# Mutations in a nanobody against a PemK/MazF family toxin

This site posed a problem of mixed chemistry: lysine and arginine side chains lay among hydrophobic strand residues and polar loops, so a binder had to accommodate charge and nonpolar surface together. The target was a type II toxin-antitoxin system PemK/MazF family toxin from a Campylobacteraceae bacterium. All structures and binding effects here were computed, not measured.

Target sequence: MKRIEQGDIYLVNFGRKYNSEIGKIRPAVIVQHDMLNRTLPHVRYKGVLVVPLTTDDVITEYKITVSKRENLHKDSFIIANWICTIDYTHILFEKGRLTKLRAQEIEELKKRICALM

Starting nanobody (VHH): QVQLVETGGGSVQAGDSLTLSCAASERIDYFDALGWYRQVPGKEREPVAALEVYTDDTNYADSVEGRFTISRDNAKNTMYLRMSSLKPEDTAVYYCAAIDPASFSSDPDYWGQGTQVTVSS

Computed backbone of the complex, before any changes:
């Protein structure tokens, strides 16, 4: 089983496109704590908490900009309230990790996610 | 910076076949979708063929279905448009295009420079 870490950005299959929902292959950041990531081989239902990236510059206080870098070829946004759970098998590991958030970006994302609750 | 470069355009006779190539500076299997568009002077650029990268599902304009085939070669980072049974009305500038997986819309993010295809009677 391929190891994943908080802040990793992979291509993820979000399934069939649906009106006003994210439904296609998109880059997404793994947001769950690494303790949960380490337990994935040992749990039956392998849900992974992610936030997709988008080039849509939505006006919101929950936006984090991720400049293009490594294999992420477009300046992108993480919109914290688009957080969702996907099945581990929907992560496209064969296409490689695109990049990883820097520590300060992870901390900012966590603040934005917590602000939703 | 992602770049797309078309080759293979030219002049041919009606009924002939021609294959266009589009080399990408990024892995062809990185993109969400690949496509070919064409433009006749004075008209809007129109979609011709599209390929969804993950599923390999293809879609074609009605005017070219059964005659044109979009394909890709991941090892060469290249997409293709195989055009057969060409007609004078297929004369246009052909553009390859790609959609970044981060893109919100279905509009292409990356475009080639275009290559002329001319089909004589």
């Amino acid at each position: 089983m391929k190891r994943i870490e908080q802040g990793d950005i992979y291509l993820v299959n979000f399934g069939r496109k649906y009106n006003s929902e994210i439904g296609k292959i998109r880059p997404a950041v793994i947001v769950q704590h690494d303790m949960l990531n380490r337990t994935l081989p040992h749990v039956r239902y392998k849900g992974v908490l992610v936030v997709p990236l988008t080039t849509d510059d939505v006006i919101t206080e929950y936006k984090i900009t991720v400049s293009k870098r490594e294999n992420l070829h477009k300046d992108s946004f993480i919109i914290a309230n688009w957080i969702c759970t996907i099945d581990y098998t929907h992560i496209l590991f064969e296409k490689g990790r695109l990049t990883k958030l820097r520590a300060q970006e992870i901390e900012e994302l966590k603040k934005r996610i917590c602000a939703l609750m | 910076q992602v770049q797309l470069v078309e080759t293979g355009g030219g002049s041919v006779q009606a009924g002939d076949s021609l294959t266009l190539s589009c080399a990408a500076s990024e892995r062809i299997d990185y993109f969400d979708a690949l496509g070919w568009y064409r433009q006749v002077p004075g008209k809007e650029r129109e979609p011709v063929a599209a390929l969804e990268v993950y599923t390999d599902d293809t879609n074609y304009a009605d005017s070219v279905e059964g005659r044109f085939t979009i394909s890709r070669d991941n090892a060469k980072n290249t997409m293709y448009l195989r055009m057969s049974s060409l007609k004078p009305e297929d004369t246009a500038v052909y553009y390859c295009a790609a959609i970044d997986p981060a893109s919100f819309s279905s509009d292409p993010d990356y475009w080639g420079q275009g290559t002329q295809v001319t089909v004589s009677s």

Numbering is sequential along each chain. Each variant was compared with the parent, the best design up to that point, and every mutation was in the nanobody.

## Valine in place of Asp32, histidine in place of Tyr110

Asp32 in CDR1 formed a salt bridge with target Lys24, and Tyr110 in CDR3 rested against target Lys74. The variant's predicted binding was judged worse than the parent's. It yielded no reliable pose, and either mutation could have been responsible.

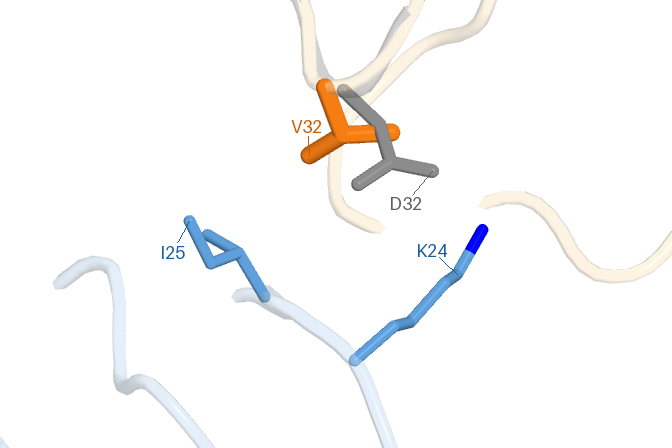
Valine (orange) in place of Asp32 (gray), overlaid on the parent's pose, with target Lys24 and Ile25 (blue). Dashes in these pictures mark polar contacts in a single prediction; the text goes by what most predictions agree on, which may be fewer bonds.

## Lysine in place of Asp32, methionine in place of Phe104

Asp32 paired with target Lys24, while Phe104 in CDR3 lay against target Asp56. Predicted affinity showed no real departure from the parent, which was retained. Lys32 sat near the like charge of target Arg26, and Met104 touched target Thr54 and Asp56. A cost at one position may have offset a gain at the other.

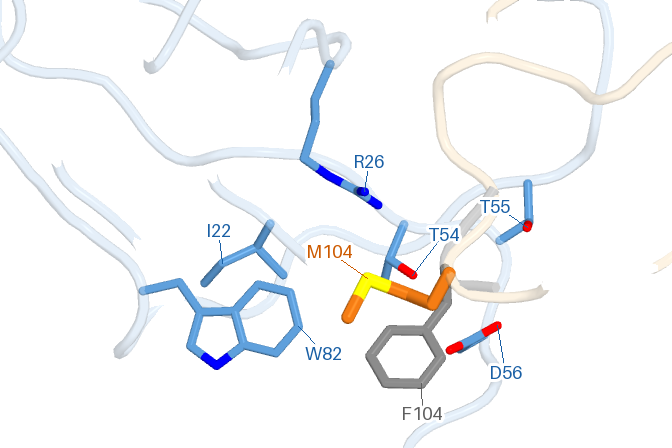
Methionine in place of Phe104, with target Arg26, Thr54 and Asp56.

## Glutamate in place of Asp29

Asp29 in CDR1 shared a backbone hydrogen bond with target Lys95. The mutation appeared to impair modelled binding. No dependable pose emerged. Since the charge was unchanged, the longer side chain may have fitted this parent's loop poorly.

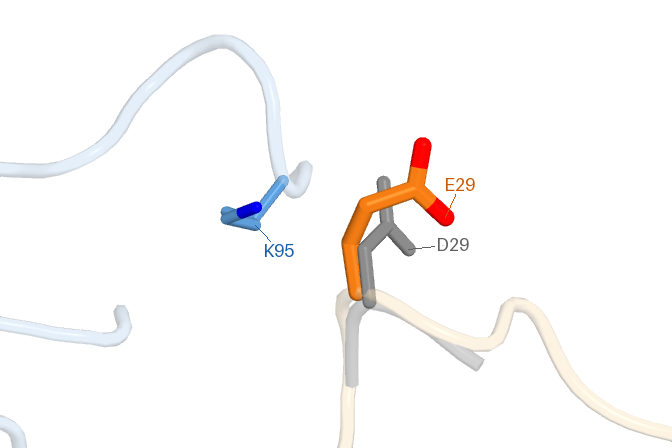
Glutamate in place of Asp29, with target Lys95.

## Glutamine in place of Tyr110

The ring of Tyr110 lay against target Lys74. The variant was predicted to lose affinity. Its placement was uncertain, but glutamine plausibly lacked the broad face that an aromatic ring offers to lysine's hydrocarbon stem.

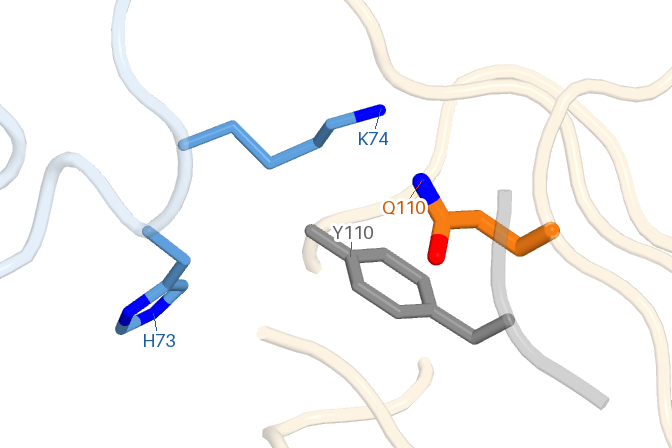
Glutamine in place of Tyr110, with target His73 and Lys74.

## Lysine in place of Asp100

Asp100 in CDR3 also touched target Lys74. With this mutation, the nanobody was expected to bind less strongly. The model settled on no clear pose; a positive charge beside the target's lysine was a likely liability.

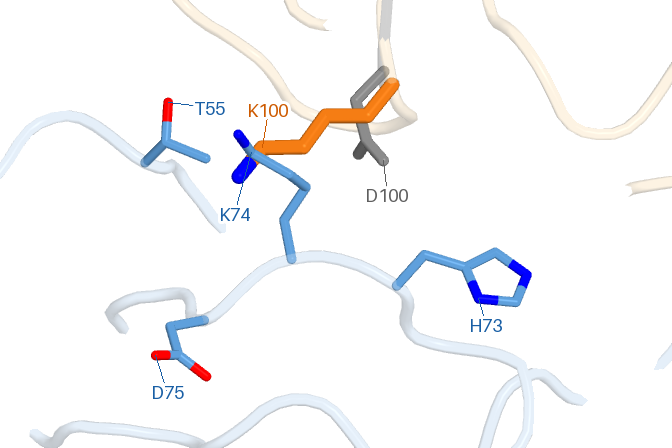
Lysine in place of Asp100, overlaid on the parent's pose, with target His73, Lys74 and Asp75.

## Tryptophan in place of Tyr30

Tyr30 in CDR1 leaned on target His73. Against the parent, the variant's computed binding was judged worse. It could not be placed reliably, perhaps because the larger ring system crowded this spot.

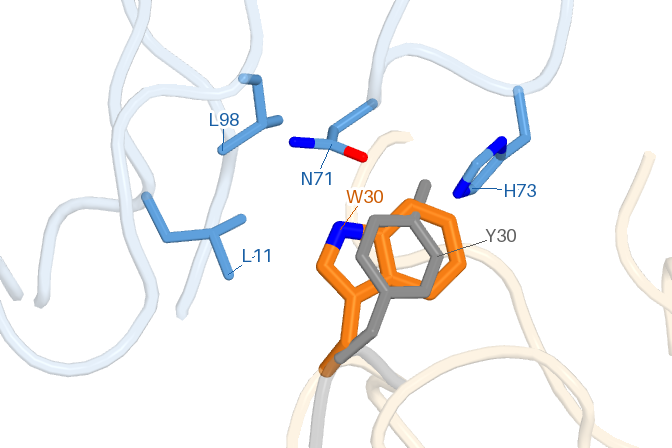
Tryptophan in place of Tyr30, with target Asn71, His73 and Leu98.

## Leucine in place of Tyr30, isoleucine in place of Pro101

Tyr30 contacted target His73, and Pro101 in CDR3 sat on target Leu11 and Pro27. Predicted affinity improved, and this variant became the parent.

Leu30 reached target Asn71 and Leu98, while Ile101 kept proline's partners. Nanobody Asp29 traded its backbone hydrogen bond to target Lys95 for a salt bridge. Nanobody Glu26 lost a hydrogen bond to target His73, and nanobody Tyr54 lost touch with target Asn13. Branched aliphatic side chains probably suited these nonpolar patches, though neither mutation could be credited alone.

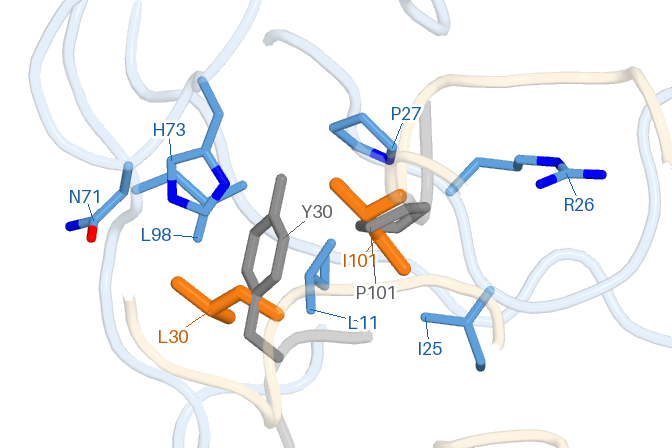
Leucine in place of Tyr30 and isoleucine in place of Pro101, with target Leu11, Pro27, Asn71 and Leu98.

## Glutamate in place of Asp29, alongside Leu30 and Ile101

Asp29 now formed a salt bridge with target Lys95. The mutation appeared to improve modelled binding and was carried forward.

Glu29 kept the bridge and also lay against the lysine. Nanobody Glu26 regained its hydrogen bond to target His73, Ile101 picked up target Ile25, and Tyr54 lost contact with target Leu92. The same mutation had been unfavorable earlier, so the extra length probably helped only once Leu30 and Ile101 had altered the fit.

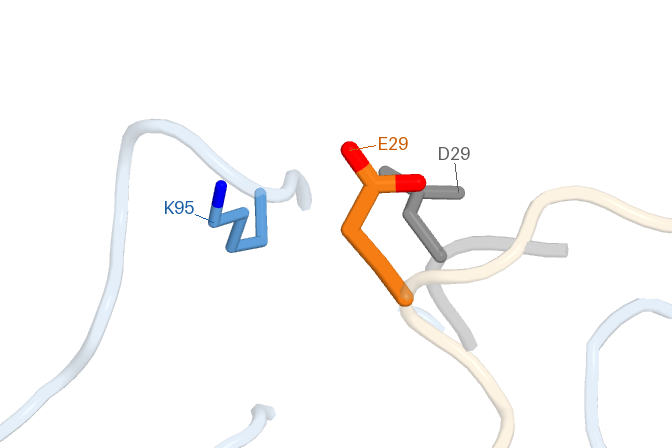
Glutamate in place of Asp29, with target Lys95.

## Arginine in place of Ser103

Ser103 in CDR3 made a backbone hydrogen bond with target Arg26. The variant was predicted to lose a great deal of affinity. No trustworthy pose remained. A long cation probably met both crowding and repulsion at this close approach.

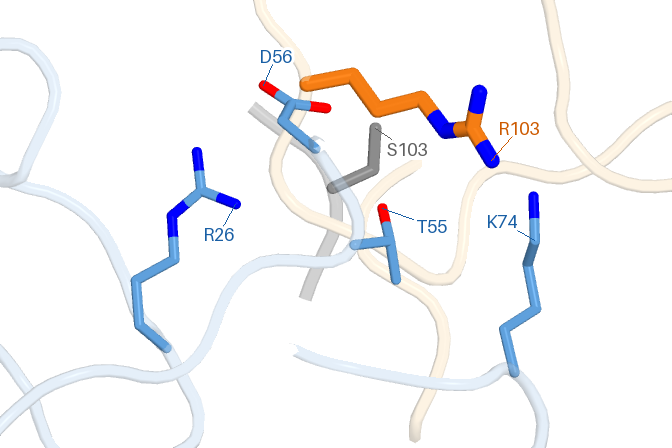
Arginine in place of Ser103, overlaid on the parent's pose, with target Arg26, Asp56 and Lys74.

## Proline in place of Leu30

In this parent, Leu30 nestled against target Asn71, His73 and Leu98. With proline there, the nanobody was expected to bind far less strongly. The pose was unresolved, but proline would shorten the side chain's reach and could distort CDR1.

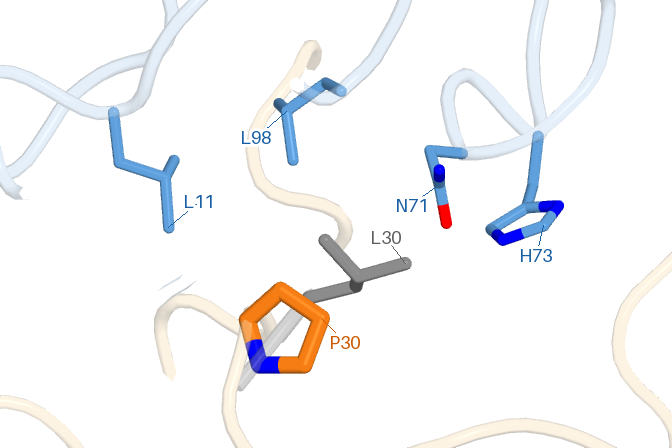
Proline in place of Leu30, overlaid on the parent's pose, with target Asn71, His73 and Leu98.

## Arginine in place of Tyr54

Tyr54 in CDR2 covered target Ile25. The variant's predicted binding was judged far worse. It had no convincing pose. Arginine presumably made a poor partner for a hydrophobic residue on such a basic surface.

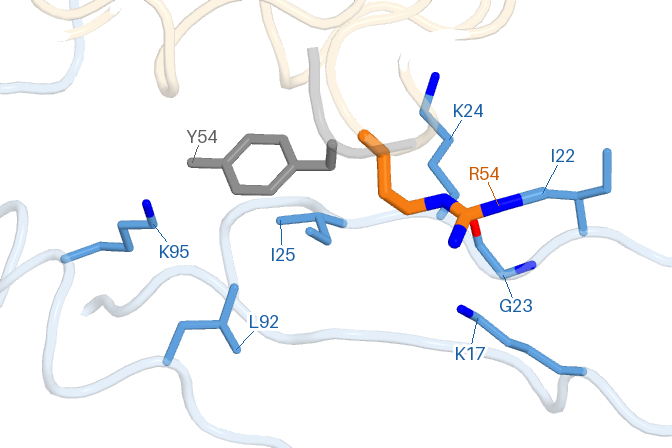
Arginine in place of Tyr54, with target Lys24, Ile25 and Lys95.

## Alanine in place of Tyr54, tyrosine in place of Asp109

Tyr54 touched target Ile25, and Asp109 in CDR3 lay against target Lys74 in a salt bridge. Computed affinity declined steeply from the parent. The complex could not be modelled with confidence. The mutations removed a ring and an acid together, and their costs could not be separated.

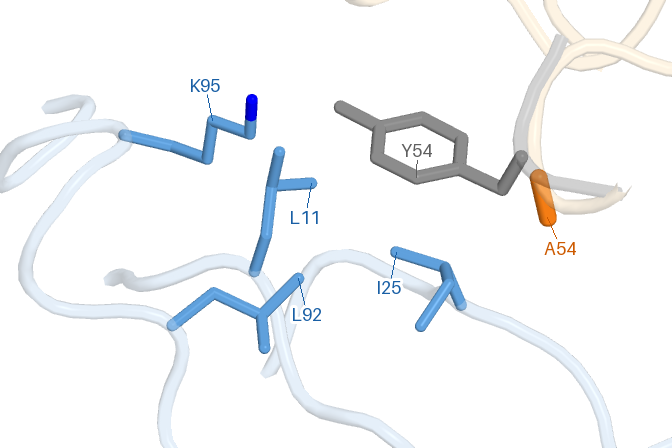
Alanine in place of Tyr54, overlaid on the parent's pose, with target Leu11, Ile25 and Leu92.

## Serine in place of Phe104

Phe104 by now contacted target Ile22, Arg26, Thr54 and Trp82. The mutation appeared to improve modelled binding, making this variant the parent.

Ser104 gave up that packing and formed a hydrogen bond with target Asp56, while nanobody Asp100 lost contact with target Thr55. A small hydroxyl probably suited the neighboring carboxylate better than a bulky ring did.

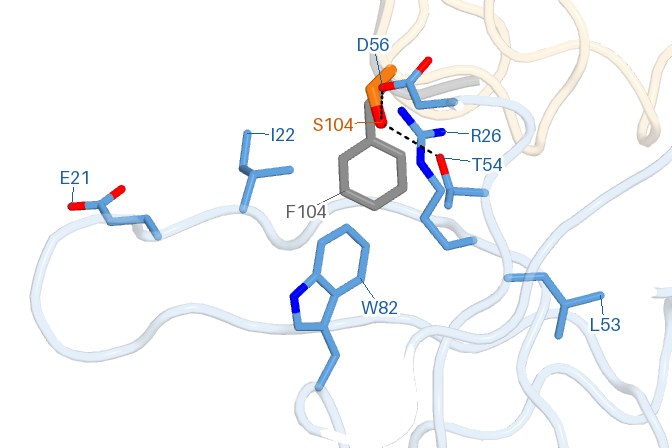
Serine in place of Phe104, with target Ile22, Arg26, Thr54, Asp56 and Trp82.

## Lysine in place of Arg27

Arg27 in CDR1 donated a hydrogen bond to the backbone of target Lys95. The variant was predicted to lose affinity. Lys27 made no lasting contact, and nanobody Leu30 slipped off target Leu98. Arginine's reach and hydrogen-bonding geometry seemed to matter beyond its charge.

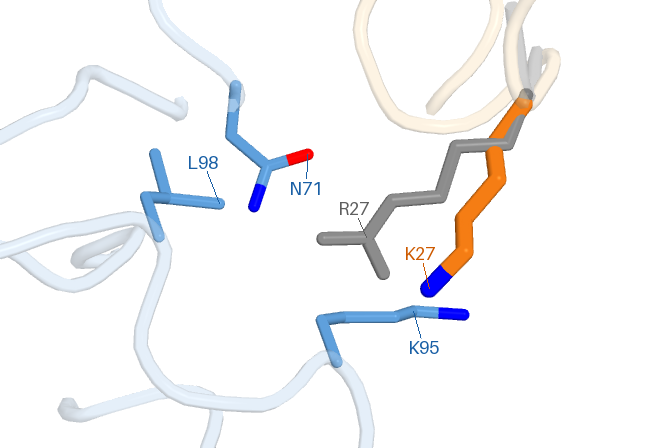
Lysine in place of Arg27, with target Asn71, Lys95 and Leu98.

## Lysines in place of Asp32 and Asp57

Asp32 bridged target Lys24 and Arg26, whereas Asp57 in CDR2 had no stable target contact. With both mutations, the nanobody was expected to bind less strongly.

Lys32 only grazed target Gly23, and Lys57 stayed unengaged. Nanobody Glu29 no longer packed against target Lys95. Ile101 lost target Ile25 and a backbone hydrogen bond to target Arg26, although Ala102 gained such a bond. The lost salt bridges were a plausible cause, but Lys32 had been tolerated alongside Met104 and was never tested alone.

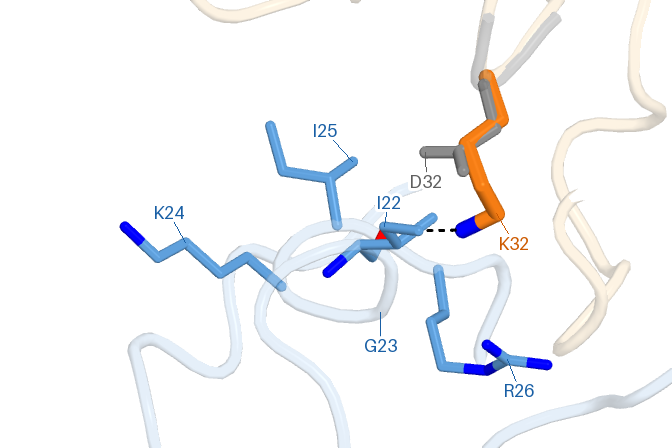
Lysine in place of Asp32, with target Gly23, Lys24 and Arg26.

## Phenylalanine in place of Tyr54, asparagine in place of Asp107

Tyr54 rested on target Ile25, and Asp107 in CDR3 made no persistent contact. Predicted binding was judged worse than the parent's.

Phe54 touched target Leu11 as well as Ile25, and Asn107 remained free. Packing was lost between nanobody Glu29 and target Lys95, Ile101 and target Ile25, and Asp109 and target Lys74. The contacts did not reveal whether the missing hydroxyl or the missing charge was responsible.

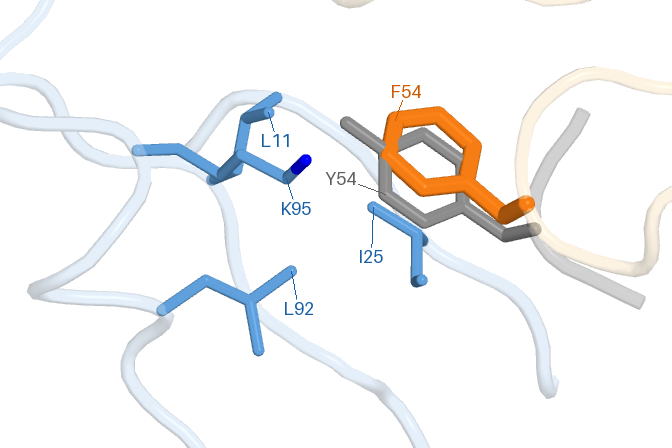
Phenylalanine in place of Tyr54, with target Leu11 and Ile25.

## What the predictions favored

The best design carried glutamate in place of Asp29, leucine in place of Tyr30, isoleucine in place of Pro101 and serine in place of Phe104. It was predicted to bind far better than the starting nanobody, with a confidently modelled interface.

Final nanobody: QVQLVETGGGSVQAGDSLTLSCAASERIELFDALGWYRQVPGKEREPVAALEVYTDDTNYADSVEGRFTISRDNAKNTMYLRMSSLKPEDTAVYYCAAIDIASSSSDPDYWGQGTQVTVSS

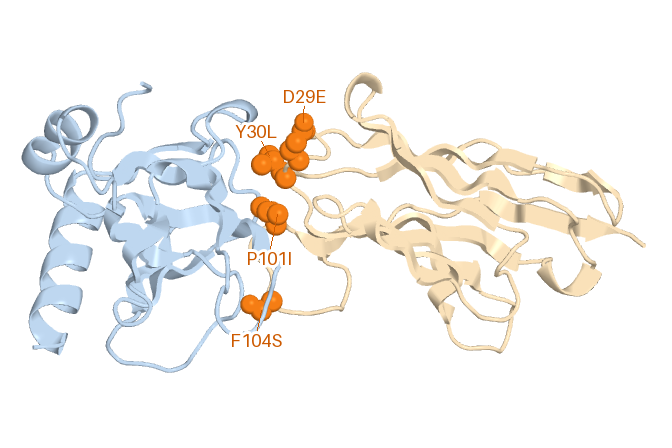
The final complex, with the target pale blue, the nanobody pale orange and the mutated side chains as orange spheres.

The predictions favored acids facing the target's basic residues: Glu29 at target Lys95, Asp32 at target Lys24 and Arg26, and Asp109 at target Lys74. Nonpolar contacts came from Leu30 at target Asn71, His73 and Leu98, and Ile101 at target Leu11, Ile25 and Pro27, two residues tested as a pair. Tyrosines were preferred at nanobody position 54, over target Ile25, and position 110, against target Lys74.

Nanobody residues 101 to 103 held target Arg26 and Thr55 through backbone hydrogen bonds, with a small hydroxyl favored at 104 for target Asp56. Nanobody Arg27 bonded to the backbone of target Lys95, and Glu26 to target His73.

The models argued against new positive charges at nanobody positions 54, 100 and 103, tryptophan or proline at 30, lysine at 27 and glutamine at 110. Glutamate at 29 was favored only after Leu30 and Ile101 were present, so a rejected mutation could merit another test in a new parent.